# Side chains at the interface of a minibinder and CheW

The target is the chemotaxis protein CheW from Bacillaceae.

Target sequence: MSNNLEKLIVFTSGEQQYGLPLSQLLSIERVKNIATVPNTPAVIEGVILVRGELIAVVDMKNVFEQIKTEDSIHTRLLVCKWEDKSVALLVEEASDIVQVEGDAFQDLQEQSIDRSFSKQLVQMGDRFVTMVDLKAFIAFLETECLAS

Starting minibinder: SEDEKAIAGVEELLGVFFEIRILVEVAKHSDDKEIKRVAKKKAKKNKKIFKKGAKKEKKYLKKRLREGKNPPLTRKLLAIVDKMQKYVKDNPN

Folding the sequences together gives this model.
Amino acid sequence: MSNNLEKLIVFTSGEQQYGLPLSQLLSIERVKNIATVPNTPAVIEGVILVRGELIAVVDMKNVFEQIKTEDSIHTRLLVCKWEDKSVALLVEEASDIVQVEGDAFQDLQEQSIDRSFSKQLVQMGDRFVTMVDLKAFIAFLETECLAS
Amino acid sequence: SEDEKAIAGVEELLGVFFEIRILVEVAKHSDDKEIKRVAKKKAKKNKKIFKKGAKKEKKYLKKRLREGKNPPLTRKLLAIVDKMQKYVKDNPN
Repeated sequence: MSNNLEKLIVFTSGEQQYGLPLSQLLSIERVKNIATVPNTPAVIEGVILVRGELIAVVDMKNVFEQIKTEDSIHTRLLVCKWEDKSVALLVEEASDIVQVEGDAFQDLQEQSIDRSFSKQLVQMGDRFVTMVDLKAFIAFLETECLAS
Repeated sequence: SEDEKAIAGVEELLGVFFEIRILVEVAKHSDDKEIKRVAKKKAKKNKKIFKKGAKKEKKYLKKRLREGKNPPLTRKLLAIVDKMQKYVKDNPN
């Protein structure tokens, strides 16, 4: 098999690990200068200004567990991009950059899918990483703003 | 398919609308002058884009209804566009 290796950024939220393709990551930033805003969905922490662009900050612990991330020396902003859309993910820790083979990905069974943006797992030895589908995640955020 | 095209057009508007929702609140409530300035400028730009796009998409969706193309989906998409347009009209600054 030719090189079907995929690099992932792995991050932690709660007691769970999540992953994104590294190609979708623009930067990892320390948490500072988040401008909080009212009247947005609760998972939207606020905005940051990056190179003249205002980017929404999304609390990933709040997305998955409905509990706000507490600030620490390990908290990070993962500035991510899919096409012309950017989002900053507030995470408890940016744990690892890993390389996995295509056969490490497993689709969840239909009855096990909780969220439209979390449909795959990656097995890394004894642990599993839940993949975040950034396209579907951004669509989820956009839909949440209709409801409020 | 034509259903997918109609959905994609509304999804594109929804992306612009998402930014407007956030930018309006930042422009109103941020204590940071530079962030507030950037939010006001981008909200104005995005409202222009949205108003043009919504008019165009609504015209297309109404044509779909006249042609009897998937009326339940088309009515749902029109309702979504109407809801977004109301918000933008209610928040002119």

Every structure and every effect on binding here is a computational prediction, not a measurement.

## Helix 1 and the end of the CheW chain

Q: Does predicted binding go down when the starting binder takes F18L+R21H?

A: Yes, sharply. In binder helix 1, F18 rests against target L141, E142 and C145, while R21 hydrogen-bonds to target S148 and the backbone of N39 and C145. Both replacements are shorter and may fail to reach, but the mutant cannot be placed reliably, so that is an inference.

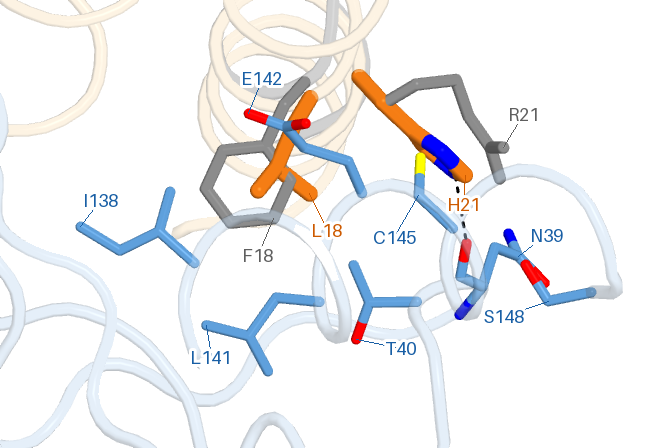
F18L+R21H near target N39, L141, E142, C145 and S148, with old side chains gray, new ones orange and target residues blue. Here and below, any dashes link polar atoms that lie close in one sampled model; the discussion ignores those that don't recur across predictions.

Q: Does L14Q+R21F improve modelled binding?

A: No, it worsens it. Binder L14 had covered target E142 and L146. Glutamine is more polar, and phenylalanine cannot supply arginine's hydrogen bonds. With no dependable bound structure, either could be responsible.

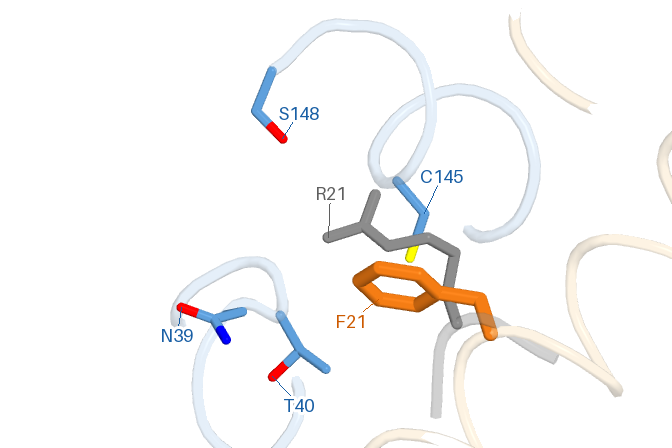
R21F beside target N39, T40, C145 and S148.

Q: Is R21K+V26A a help, a hindrance or neither for predicted binding?

A: A large help. Binder K21 hydrogen-bonds to target C145 and S148, and A26 largely withdraws from target V37 and V47. Binder I22 gains contact with target T40 and I44, so smaller neighbors may let the helix settle differently. Both substitutions carry forward as the current lead.

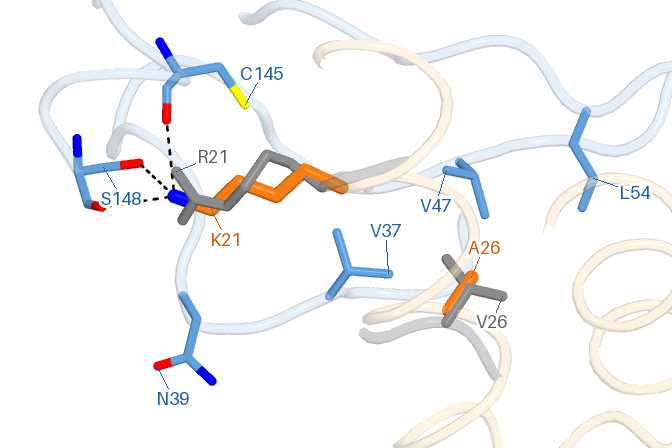
R21K+V26A among target V37, N39, V47, C145 and S148.

Q: Does L14I+I22Y gain or lose computed affinity against the current lead?

A: It loses. Binder I14 keeps leucine's partners, but Y22 leaves target T40 and I44 for V47 and A56, hydrogen-bonding to the target's L54 backbone. The ring may be too bulky for the original niche, although its effect is not isolated.

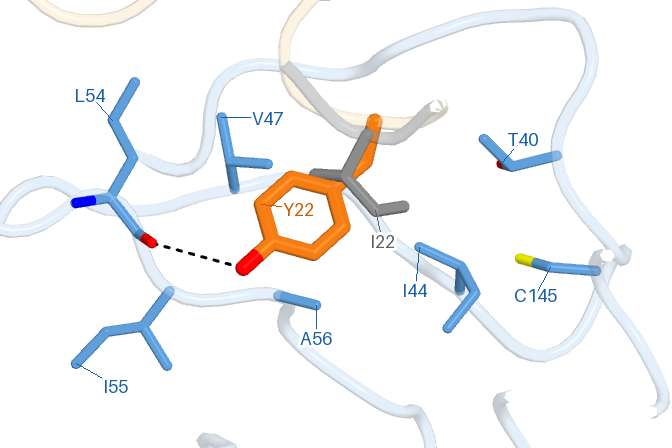
I22Y with target T40, I44, V47, L54 and A56.

Q: Is predicted binding preserved with K21L+E25V?

A: No, it is greatly reduced. Neither hydrophobic side chain can replace the hydrogen bonds from binder K21 to target C145 and S148, or from binder E25 to target N39. That plausibly explains why no convincing complex emerges.

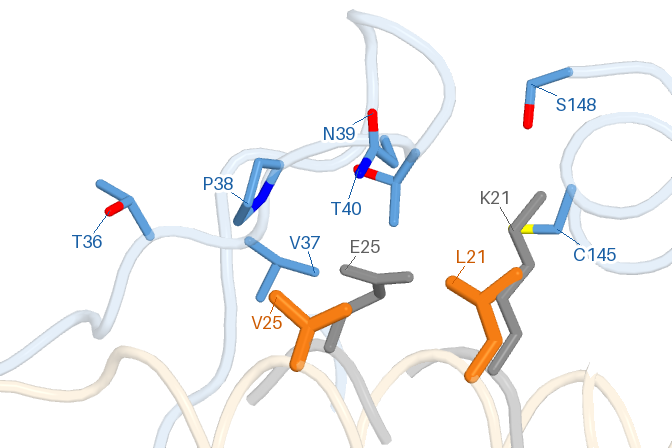
K21L+E25V near target P38, N39, C145 and S148.

Q: Does modelled binding fall after I22L+T74V?

A: No, it stays about level. Binder L22 keeps target I44 and trades T40 for V47 and A56, a hydrophobic setting suited to leucine. Position 74, in binder helix 3, has no lasting contact either way. Neither substitution is kept.

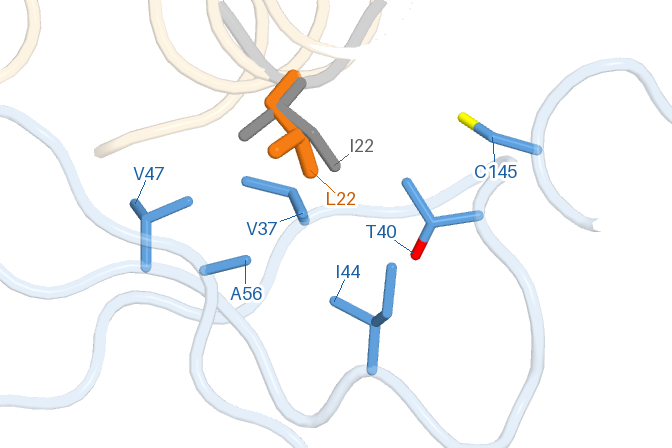
I22L among target T40, I44, V47 and A56.

Q: Is F18K+E25Y expected to bind better?

A: No, far worse. In the current lead, F18 nestles among target I44, L141, E142 and C145, where burying lysine's charge would probably be costly. Tyrosine could also disturb the bond to target N39, but the mutant's placement is uncertain.

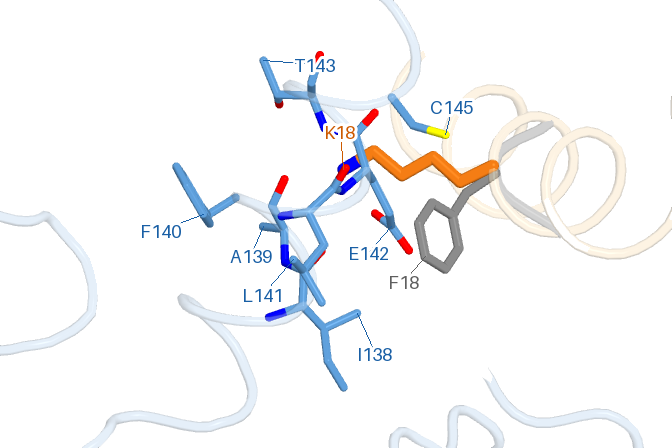
F18K laid onto the earlier design's pose, near target L141, E142 and C145.

## Helix 2 and the CheW strands

Q: What is the verdict on V38M+I80F for predicted binding?

A: A hindrance. In binder helix 2, V38 spans target L49 and L54, whereas methionine meets L49 and G52. In binder helix 3, F80 lies more fully against target L146 than isoleucine did. Larger side chains may fit less neatly despite adding contact.

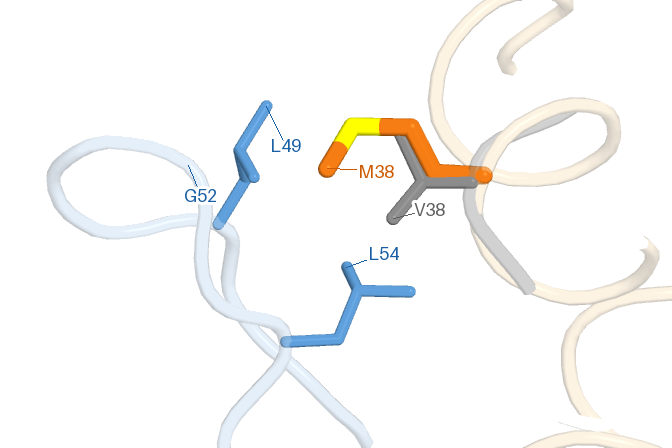
V38M beside target L49, G52 and L54.

Q: Does computed affinity rise or fall with E34D+A39T?

A: It falls steeply. Before and after, these helix 2 positions only graze target L49 and L54, so their own contacts explain little. Binder I22 loses target T40 and I44, which suggests a wider shift in fit.

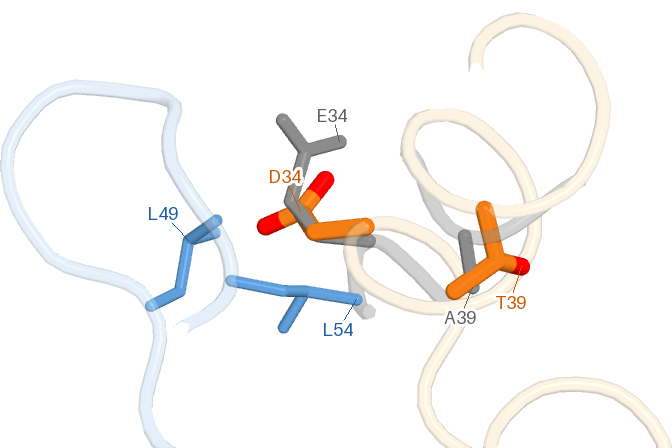
E34D+A39T next to target L49 and L54.

## Along helix 1 and across to helix 2

Q: Does modelled binding hold up under L14R+H29M?

A: No, it drops a long way. Binder R14 gains a hydrogen bond to target T143 but gives up L146, while M29 meets target P38 as histidine did. A charge near the target's L146 may be unwelcome, though M29 could contribute.

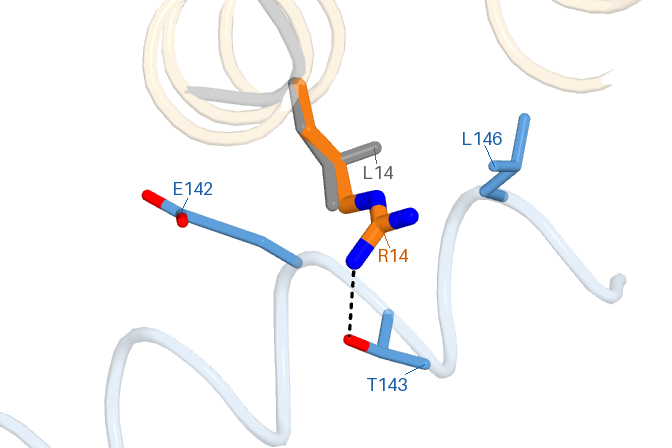
L14R with target E142, T143 and L146.

Q: Does L14M+E25Q lower predicted binding?

A: No, it is roughly unchanged. Binder M14 lies against target T143 and L146, and Q25 retains the hydrogen bond to target N39. That bond apparently needs no negative charge. The current lead stays.

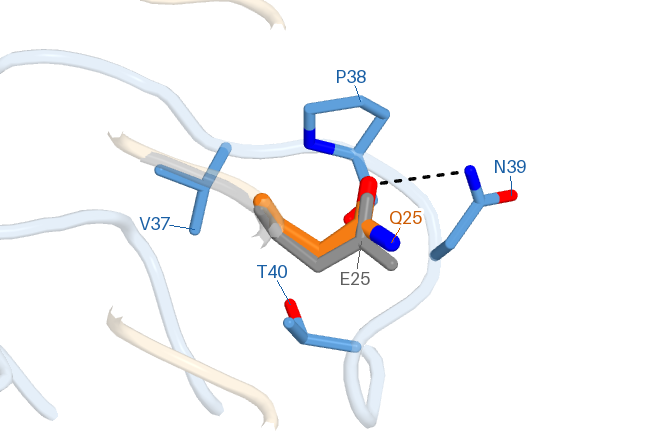
E25Q alongside target V37, P38, N39 and T40.

Q: Does F18K+K42L strengthen computed binding?

A: No, it weakens it severely. Lysine again replaces the binder's well-packed ring, and leucine cannot form binder K42's salt bridge with target E53. Neither F18K mutant yields a trustworthy complex, which casts suspicion on that substitution without isolating it.

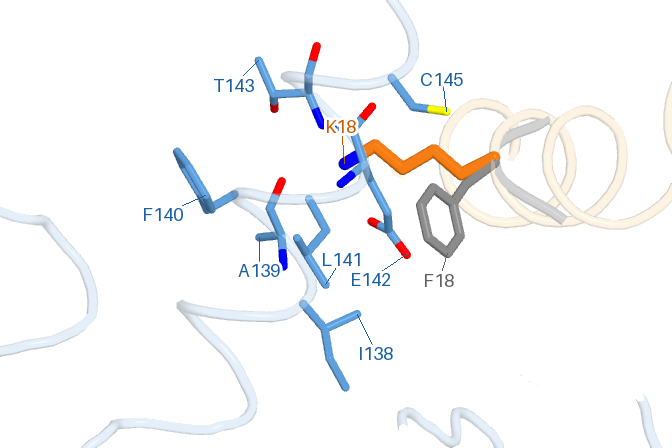
F18K superimposed on the earlier design's pose, beside target L141, E142 and C145.

Q: Does L14M+L23A help or hinder predicted binding?

A: It helps. Binder M14 shifts to target T143, and A23 retains only a glancing contact with target L54. Binder K42 now hydrogen-bonds to that residue's backbone, while binder F18 reaches target A56 and binder A26 meets target V47. Since L14M appeared earlier in a neutral pair, the room freed by alanine may be what matters. This mutant becomes the current lead.

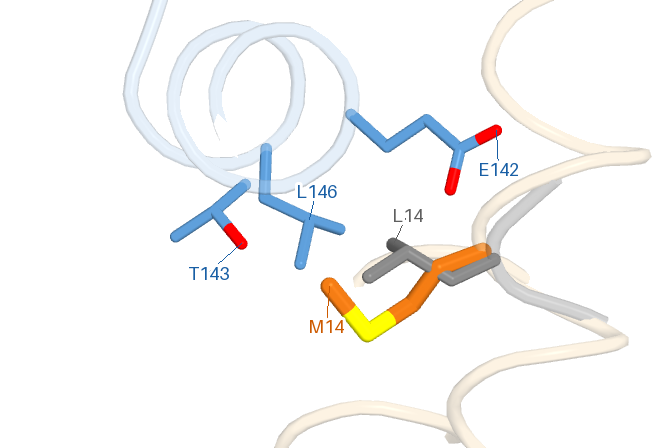
L14M near target E142, T143 and L146.

## Around CheW N39, L49 and L54

Q: Is E25Y+K42V expected to gain or lose affinity?

A: To lose it. Binder Y25 spreads over target V37, N39 and T40 and bonds to the N39 backbone, while binder K21 loses its own bond there. Binder V42 no longer reaches target L54. The lost hydrogen bonds may outweigh the added packing.

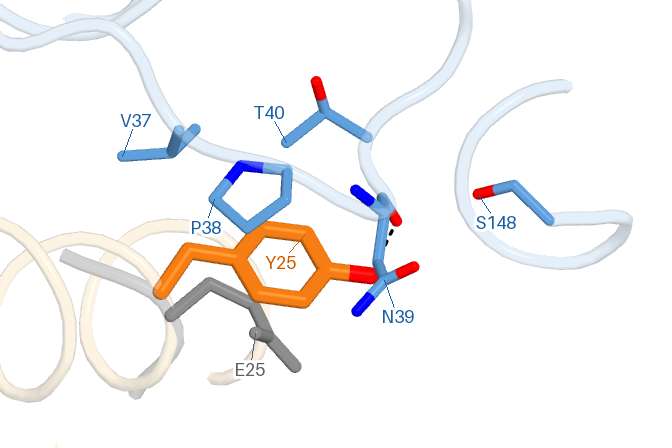
E25Y among target V37, P38, N39 and T40.

Q: Is modelled binding maintained with E34R+K42R?

A: Yes, essentially. Binder R34 still leans on target L49 despite the reversed charge, suggesting that the side chain's carbon stretch does the work. Binder R42 keeps the bond to the target's L54 backbone and forms a salt bridge with E53. Neither is carried forward.

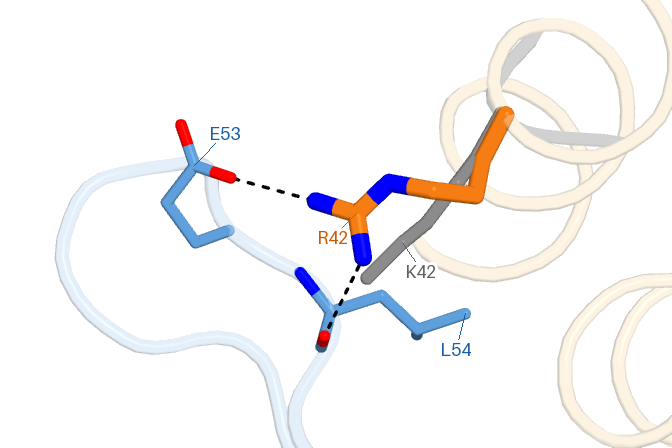
K42R beside target E53 and L54.

Q: Does predicted binding decline with E34N+I80M?

A: No, it holds about steady. The binder's shorter N34 only brushes target L49, and M80 covers target L146 as isoleucine did. Both positions seem to allow some variation, and the current lead stands.

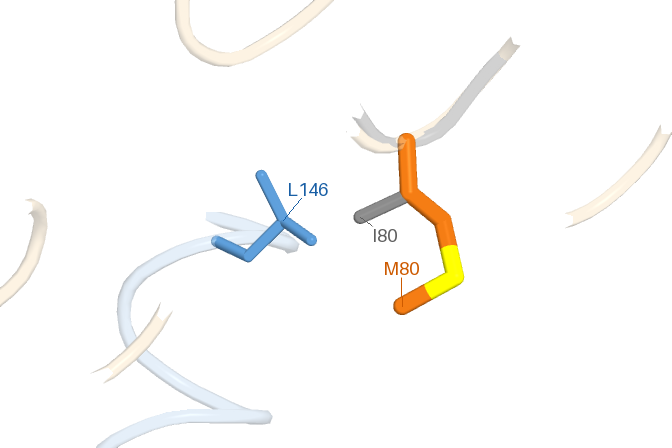
I80M against target L146.

Q: Does I22L+I35L tighten computed binding?

A: No, it remains much the same. Binder L22 adds target V47 and A56 to I44, and binder L35 moves from target L49 to V47 and L54. These isomers seem to exchange comparable hydrophobic contacts, and neither is adopted.

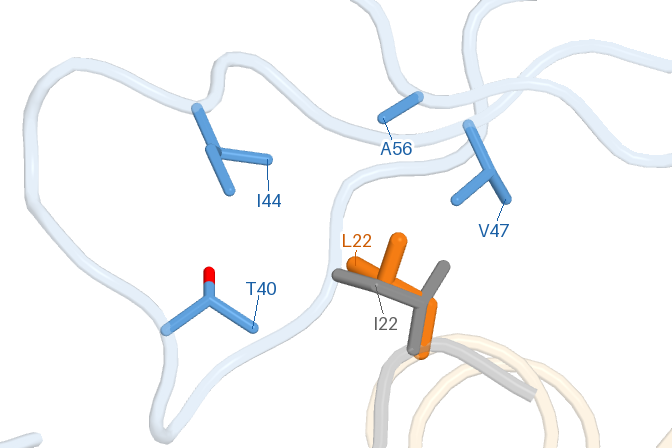
I22L with target T40, I44, V47 and A56.

Q: Is E25Q+S30T a benefit or a cost to predicted binding?

A: Neither, really. Binder Q25 preserves the hydrogen bond to target N39 and adds contact with T40, though binder K21 loses its bond to the N39 backbone. Binder loop position 30 scarcely meets target A35 either way. The current lead is retained.

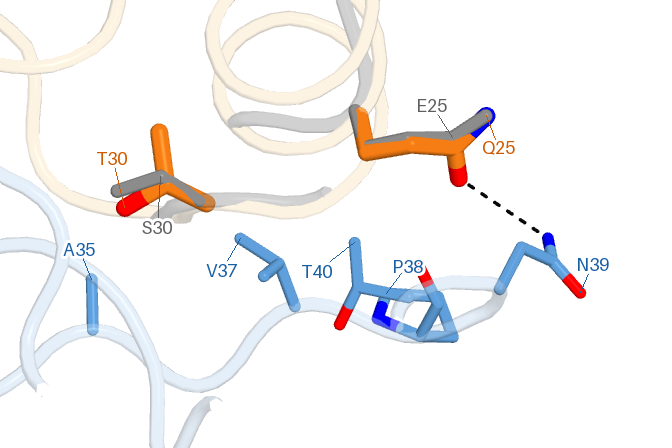
E25Q+S30T near target A35, P38, N39 and T40.

## The whole interface

The best design carries L14M+R21K+L23A+V26A and is predicted to bind far better than the start.

Its sequence: SEDEKAIAGVEELMGVFFEIKIAVEAAKHSDDKEIKRVAKKKAKKNKKIFKKGAKKEKKYLKKRLREGKNPPLTRKLLAIVDKMQKYVKDNPN

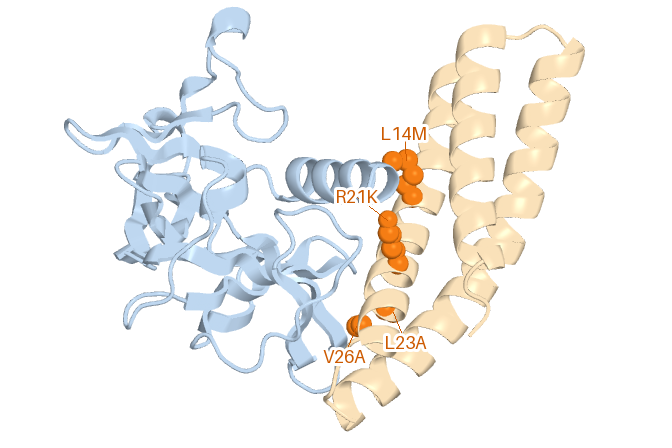
The final complex, with the target pale blue, the binder pale orange and side chains that differ from the start as orange spheres.

The predictions favor an interface carried by binder helix 1, though paired substitutions leave each position's role inferred. They favor phenylalanine at 18 against target I44, A56, L141 and C145, and lysine at 21 to hydrogen-bond with target N39, C145 and S148. Binder position 22 suits isoleucine or leucine, 25 suits glutamate or glutamine facing target N39, and 14 suits methionine or leucine.

Alanine is favored at binder 23 and 26, where the helix crosses target L54 and V47. Support comes from binder V38 on target L49, lysine or arginine at 42 reaching the target's L54 backbone, and helix 3 covering target L146.

The predictions disfavor mutants with a positive charge at binder 14 or 18, a hydrophobic residue at 21 or 42, tyrosine at 22 or 25, or added bulk at 38 or 39.